# Editing a nanobody against a DUF1330 protein

The starting design is a nanobody that sits against a helical face of its target, a DUF1330 domain-containing protein from Alphaproteobacteria. Nothing here is measured: the structures are predicted, and each effect rests on a computed assessment of the interface.

Target: MAIIDYTRAALDAADSTLAEAGPVYMVNLVRYRDQAIYEATFEAASDLPPCSGREAYFQRYARAFQTIARGEDYSVFWVGNVRGVLVGVAGEAWDDIVIVRYASFATLRRILENPAYAEQAAPHRHAALADWKFMVTTQPELPR

Starting nanobody: EVQLVESGGGLVQAGGSLRLSCVASGIPELAFFMAWYRQPPGNERDWVATIAGDSTNYADSVKGRFTVSRDNAKNTLYLQMNSLEPEDTATYYCWDLVRRIWGQGTLVTVSS

Predicted complex (target, then binder):
Amino acid sequence: MAIIDYTRAALDAADSTLAEAGPVYMVNLVRYRDQAIYEATFEAASDLPPCSGREAYFQRYARAFQTIARGEDYSVFWVGNVRGVLVGVAGEAWDDIVIVRYASFATLRRILENPAYAEQAAPHRHAALADWKFMVTTQPELPR
Amino acid sequence: EVQLVESGGGLVQAGGSLRLSCVASGIPELAFFMAWYRQPPGNERDWVATIAGDSTNYADSVKGRFTVSRDNAKNTLYLQMNSLEPEDTATYYCWDLVRRIWGQGTLVTVSS
Repeated sequence: MAIIDYTRAALDAADSTLAEAGPVYMVNLVRYRDQAIYEATFEAASDLPPCSGREAYFQRYARAFQTIARGEDYSVFWVGNVRGVLVGVAGEAWDDIVIVRYASFATLRRILENPAYAEQAAPHRHAALADWKFMVTTQPELPR
Repeated sequence: EVQLVESGGGLVQAGGSLRLSCVASGIPELAFFMAWYRQPPGNERDWVATIAGDSTNYADSVKGRFTVSRDNAKNTLYLQMNSLEPEDTATYYCWDLVRRIWGQGTLVTVSS
């Protein structure tokens, strides 16, 4: 199993615990390839100029994602550049953290399970990323 | 090479309006993620607004008064600033988040 892909079992497990939780904040911790690497089976790549993994992610993947997710209630909550990993396993390195708010886990799931996501967006993410952690969080209610 | 050039700054009275432009050159298309920042005199650069494709987000201090927009055919990012206050006085910069490139800046001075 590729470490940069989620599974249906993981989506089912999250869905079962988050059905009534309200907004979710999806944490994307990413490390880019130096150059984007497209699989030969993605024919549209033959018309694209070479680019960095970062550009494939923030330009190409982001555009495809927005097209597929049009009308869904989501927004970029936070983008941070990772400047260092102070505690981690040996050799651990990350480039950015991207946090995206979705109105619900179901909102995210509709996007990810849209066939157009696998066909038109996922190839750019796969070409862009050398590593990826994709974690679901909720915002706790804070004391008044 | 990629360059961002801001324009439209100037002197304006409080309550007035200005529209800033940021023209990108040396690239086939404006970056999907663009932002406006501002640097008040003697202060650090502060985030103002972000545009991601057709989505926008604003700093609390400018919500309802400022609008970011883009014209991809002209490779231009805009910032419409209404109901200007003296606290809006700053040099305004556009930021290409994808390529990590700043513009030169354009000065906005809001007099009381």

Numbering is sequential along each chain. The binder's CDR1 loop lies along target residues Phe58 to Gln66, CDR2 reaches target Gln66 and Arg70, and CDR3 meets target Arg54, Glu55, Phe58 and Asp96. Each new design edits the best one so far, the incumbent.

## E29D and L97N

The binder's Glu29, in CDR1, hydrogen-bonds to target Gln59 and forms a salt bridge with target Arg63. Its Leu97, in CDR3, makes a backbone hydrogen bond to target Arg54. Is the E29D/L97N variant worse at binding than the start?

No, it is predicted to be better, and it becomes the incumbent. Both new residues keep the old contacts. Binder Phe32 shifts its packing from target Gln59 to Phe58, binder Val98 picks up Gln59, and CDR2 loses two backbone bonds to target Gln66. A subtle reseating may explain the gain, but neither edit can claim it alone.

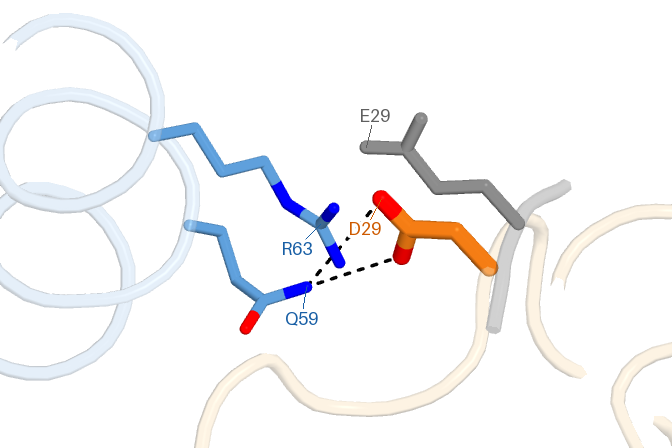
E29D beside target Gln59 and Arg63, with the old side chain gray, the new one orange and target residues blue. In every panel, a dashed line is a polar contact in that particular model; the text counts only contacts that most of the models share.

## L30E and N97Y

Binder Leu30 and Asn97 make backbone hydrogen bonds to target Arg63 and Arg54, respectively. Would you expect L30E with N97Y to destabilise the complex?

Yes, it is likely destabilised severely, and no reliable pose emerges. Backbone bonds depend on loop shape, which the added charge or bulky ring may disturb.

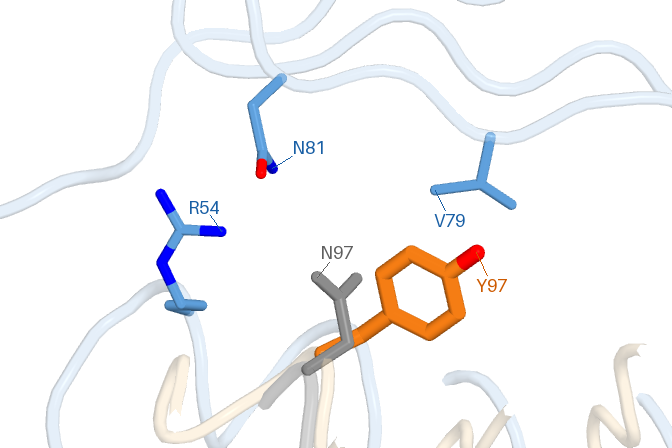
N97Y with target Arg54, Val79 and Asn81.

## F33W and S55A

Binder Phe33, in CDR1, rests on target Phe58 and Val79. Binder Ser55, in CDR2, touches target Ser75 and Val76, bonding to the latter's backbone. Are F33W and S55A a good idea for binding?

Neither good nor bad: predicted binding holds steady, and the incumbent stays. Trp33 keeps both partners and adds target Gly80, while Ala55 only packs on Val76. The patch seems to have room for a larger ring.

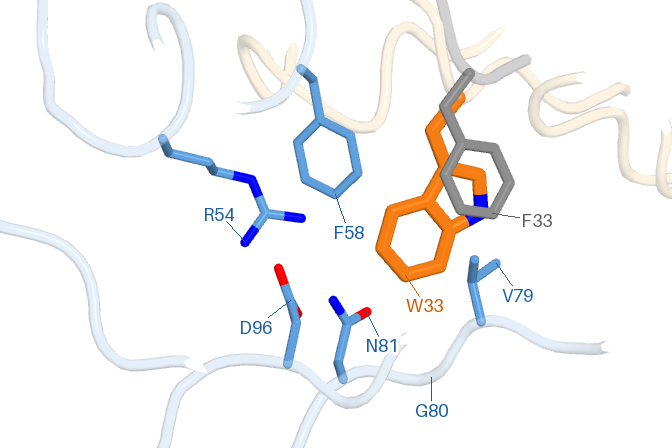
F33W among target Arg54, Phe58, Val79, Gly80, Asn81 and Asp96.

## P28T, D29E and A52S

On the binder, Pro28 has no lasting contact, Asp29 holds target Gln59 and Arg63, and Ala52 in CDR2 grazes target Val76. Do P28T, D29E and A52S help or hurt?

They hurt predicted binding badly. Thr28 stays unengaged, Glu29 keeps both partners, and Ser52 gains a backbone bond to target Gln66. Binder Leu30 loses its bond to target Arg63, and binder Phe32 leaves target Phe58. These mixed changes do not explain so large a drop.

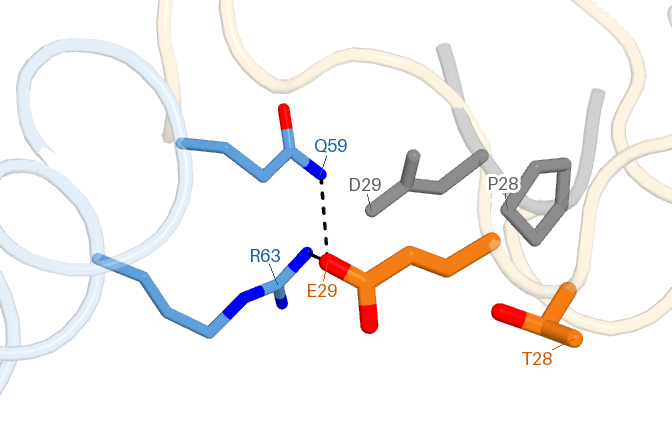
D29E and P28T with target Gln59 and Arg63.

## F32H and S55D

Binder Phe32, in CDR1, lies across target Phe58, Ala62, Arg63 and Gln66, with a backbone bond to Gln59. Binder Ser55 bonds to the backbone of target Val76. How does F32H with S55D compare with the incumbent in affinity?

It is predicted to fall far short, without a credible pose. Histidine is smaller and more polar than phenylalanine, and aspartate brings charge beside a valine. Either could be responsible.

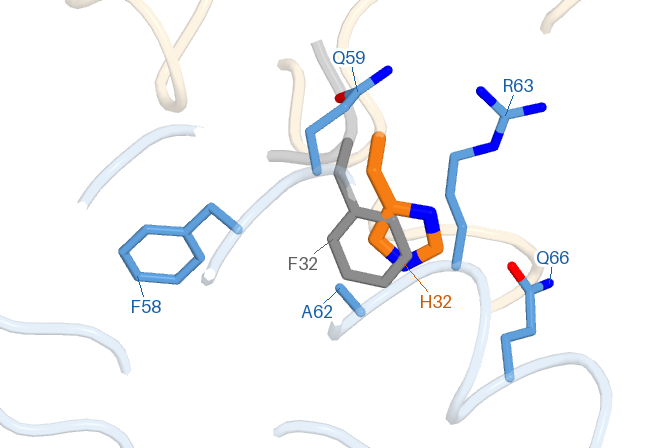
F32H with target Phe58, Gln59, Ala62, Arg63 and Gln66.

## L30N and F32T

Both sites lie in the binder's CDR1, where Leu30's backbone bonds to target Arg63 and Phe32 covers the helix. Is the L30N/F32T variant a weaker binder?

Yes, far weaker in the prediction, which cannot place it with confidence. Two small polar residues replace two hydrophobic ones, and threonine probably cannot span the surface the ring covers.

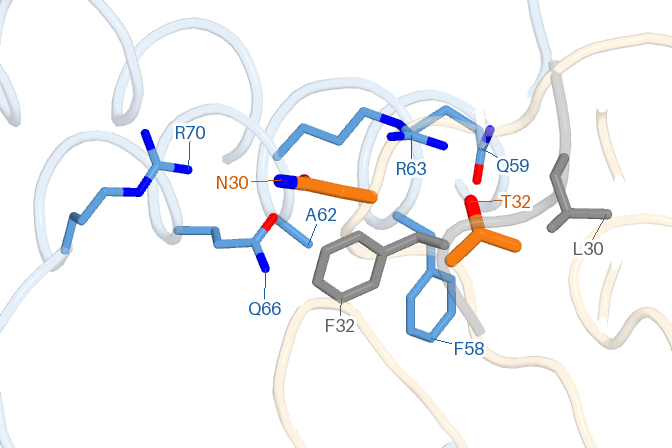
F32T and L30N laid onto the incumbent's pose, with target Phe58, Gln59, Ala62, Arg63, Gln66 and Arg70.

## F32M and V98D

Binder Phe32 shares target Phe58 with binder Val98, a CDR3 residue that also packs on target Glu55 and Gln59 and makes a backbone bond to Arg54. Would F32M with V98D unsettle the complex?

Yes, the complex is likely far less stable, and its pose is uncertain. Methionine stays hydrophobic but lacks a flat ring, while Asp98 may be repelled by target Glu55.

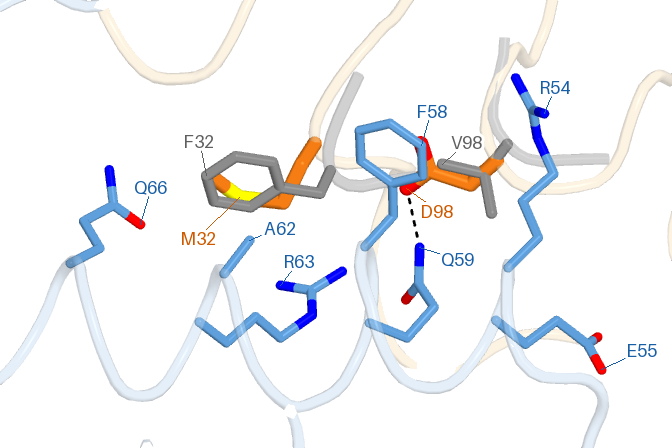
F32M and V98D with target Arg54, Glu55, Phe58, Gln59, Ala62, Arg63 and Gln66.

## F33G, A52I and R99L

Binder Phe33 covers target Phe58 and Val79, binder Ala52 brushes target Val76, and binder Arg99 in CDR3 forms a salt bridge with target Glu55. Is combining F33G, A52I and R99L a good idea?

It is a bad one: predicted binding drops sharply and no dependable pose is found. Losing both a hydrophobic side chain and a charge pair could account for this, leaving isoleucine's effect unknown.

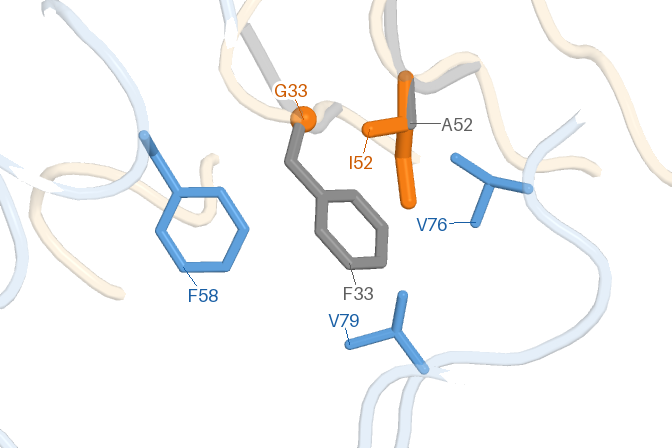
A52I and F33G laid onto the incumbent's pose, with target Phe58, Val76 and Val79.

## F33L and N57Y

Binder Phe33 sits on target Phe58 and Val79, while binder Asn57 in CDR2 bonds to the backbone of target Phe77. Do F33L and N57Y help or hurt?

Neither, by the prediction, so the incumbent remains. Leu33 keeps both contacts, and Tyr57 packs on target Val76 and bonds to its backbone. Binder Phe32 slips off target Arg63 and Gln66, perhaps offsetting any gain. Position 33 appears to need hydrophobic bulk more than a ring.

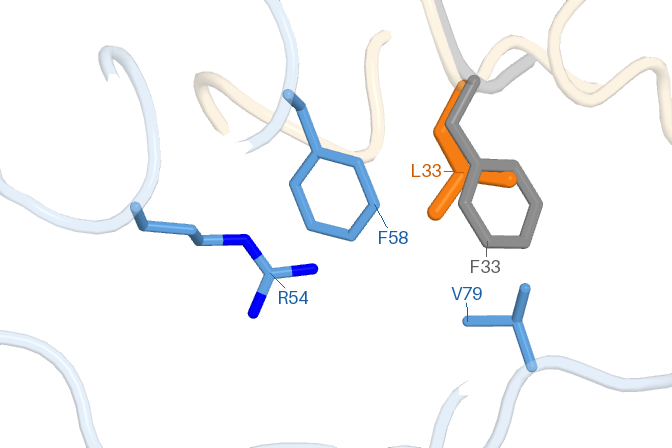
F33L with target Arg54, Phe58 and Val79.

## D54H, S55M and R100Y

Binder Asp54, in CDR2, hydrogen-bonds to target Gln66, and binder Ser55 touches target Ser75 and Val76. Binder Arg100, in CDR3, sits near the like charge of target Arg54. How does the affinity of D54H/S55M/R100Y compare with the incumbent's?

It is predicted to be higher, and this design takes over. His54 packs on target Gln66 and makes a backbone bond to it, Met55 lies on target Tyr74 and Val76, and Tyr100 both packs on and hydrogen-bonds to target Arg54. Relief of charge repulsion is a plausible contributor, though no edit is isolated.

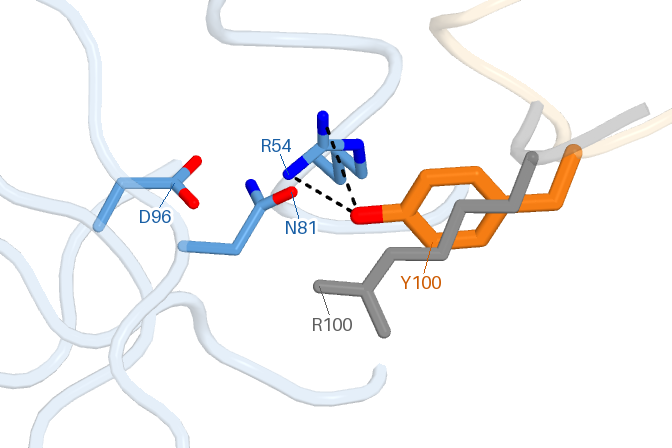
R100Y with target Arg54, Asn81 and Asp96.

## A52L and H54D

Binder Ala52 now only skims target Gln66, against which binder His54 packs and bonds. Does A52L with H54D bind worse than the incumbent?

No, it is predicted to bind far better and becomes the incumbent. Leu52 packs on target Val76. The restored Asp54 keeps histidine's contacts, adds another hydrogen bond to Gln66 and forms a salt bridge with target Arg70. The earlier incumbent's Asp54 lacks that bridge, so the new neighbours may help position it.

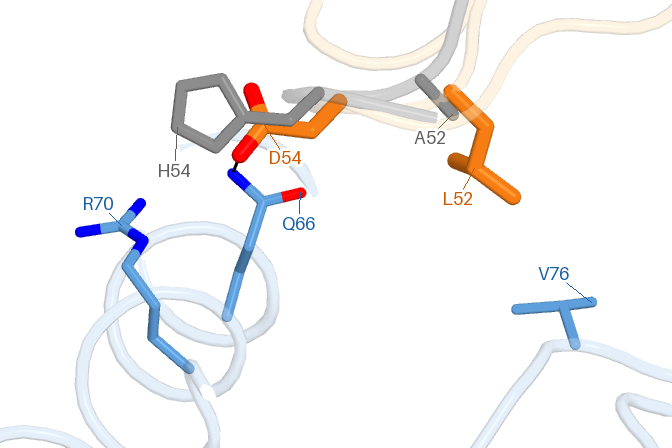
H54D and A52L with target Gln66, Arg70 and Val76.

## D29Q, L52R and R99V

Binder Asp29 and Arg99 form salt bridges with target Arg63 and Glu55, respectively, and binder Leu52 rests on target Val76. Would you expect D29Q, L52R and R99V to destabilise the complex?

Yes, likely by a wide margin, with no trustworthy pose. The edits remove both charge pairs and put a charge on a hydrophobic spot, any of which may matter.

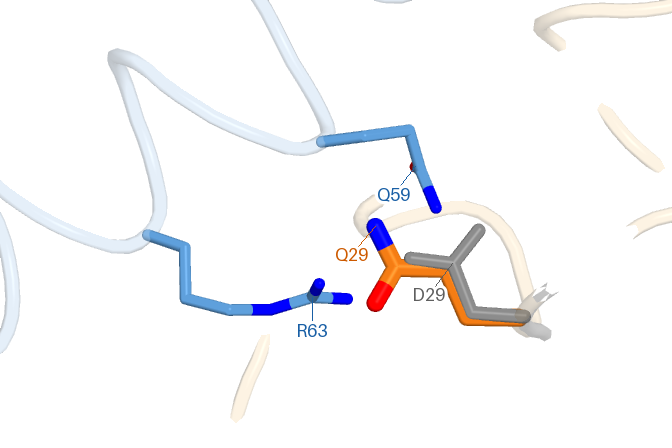
D29Q laid onto the incumbent's pose, with target Gln59 and Arg63.

## F33T and V98Y

Binder Phe33 and Val98 both press on target Phe58, with Phe33 also reaching target Val79 and Val98 target Glu55 and Gln59. Are F33T and V98Y a good idea or a bad one?

A bad one: predicted binding plunges and the pose is unresolved. Threonine may be too small for its patch, and tyrosine too large for valine's place.

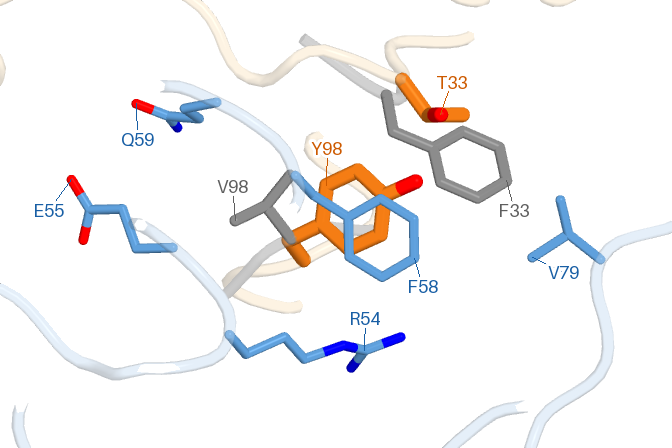
V98Y and F33T with target Arg54, Glu55, Phe58, Gln59 and Val79.

## L52F and V98S

Binder Leu52 touches target Val76, and binder Val98 contacts target Arg54, Glu55, Phe58 and Gln59. Do L52F and V98S help or hurt?

They hurt greatly in the prediction. Phe52 reaches target Phe58 as well as Val76. Ser98 bonds to Gln59 and still touches Phe58, but loses Arg54 and Glu55. Binder Asp29 loses both partners and binder Phe32 leaves Phe58, suggesting that the edits displace CDR1.

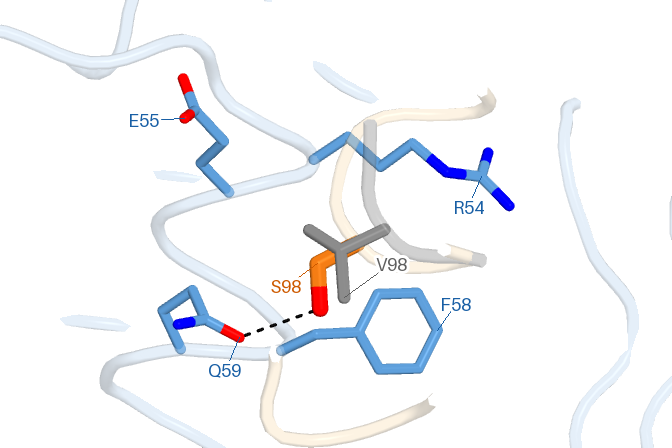
V98S with target Arg54, Glu55, Phe58 and Gln59.

## F32V and D54Y

Binder Phe32 spans the target helix from Phe58 to Gln66, and binder Asp54 holds target Gln66 and Arg70. How does F32V with D54Y compare in affinity?

Its predicted affinity is far below the incumbent's. Val32 keeps the backbone bond but packs only on target Gln59 and Arg63, and Tyr54 finds no stable contact. The lost coverage and salt bridge probably both count.

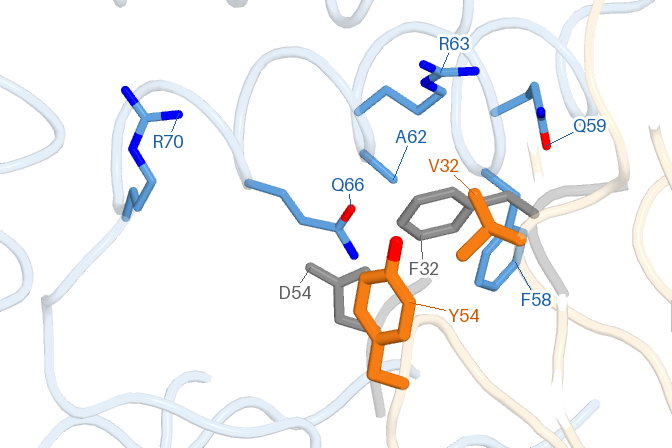
F32V and D54Y with target Phe58, Gln59, Ala62, Arg63, Gln66 and Arg70.

## What this target wants

The best design carries E29D, A52L, S55M, L97N and R100Y. It has a confidently modelled interface and is predicted to bind far better than the start.

Final nanobody: EVQLVESGGGLVQAGGSLRLSCVASGIPDLAFFMAWYRQPPGNERDWVATILGDMTNYADSVKGRFTVSRDNAKNTLYLQMNSLEPEDTATYYCWDNVRYIWGQGTLVTVSS

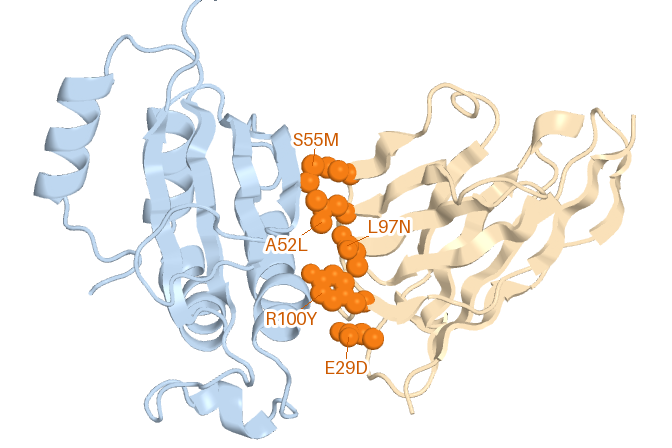
The final complex, with the target pale blue, the binder pale orange and side chains that differ from the start as orange spheres.

The predictions favor a hydrophobic centre around target Phe58, built from the binder's Phe32, Val98 and a large nonpolar residue at 33, where Phe, Trp and Leu all appear acceptable. Binder Leu52 and Met55 extend this packing to target Val76.

Around that centre they favor complementary charges: binder Asp29 for target Arg63, binder Asp54 for target Arg70, and binder Arg99 for target Glu55. Beside target Arg54, they favor neutral binder residues, Asn97 and Tyr100.

They argue against replacing binder Leu30, Phe32 or Val98, putting a small residue at 33, or removing the salt bridges at 29 and 99. Since every design combines edits, these preferences are inferences from patterns across designs.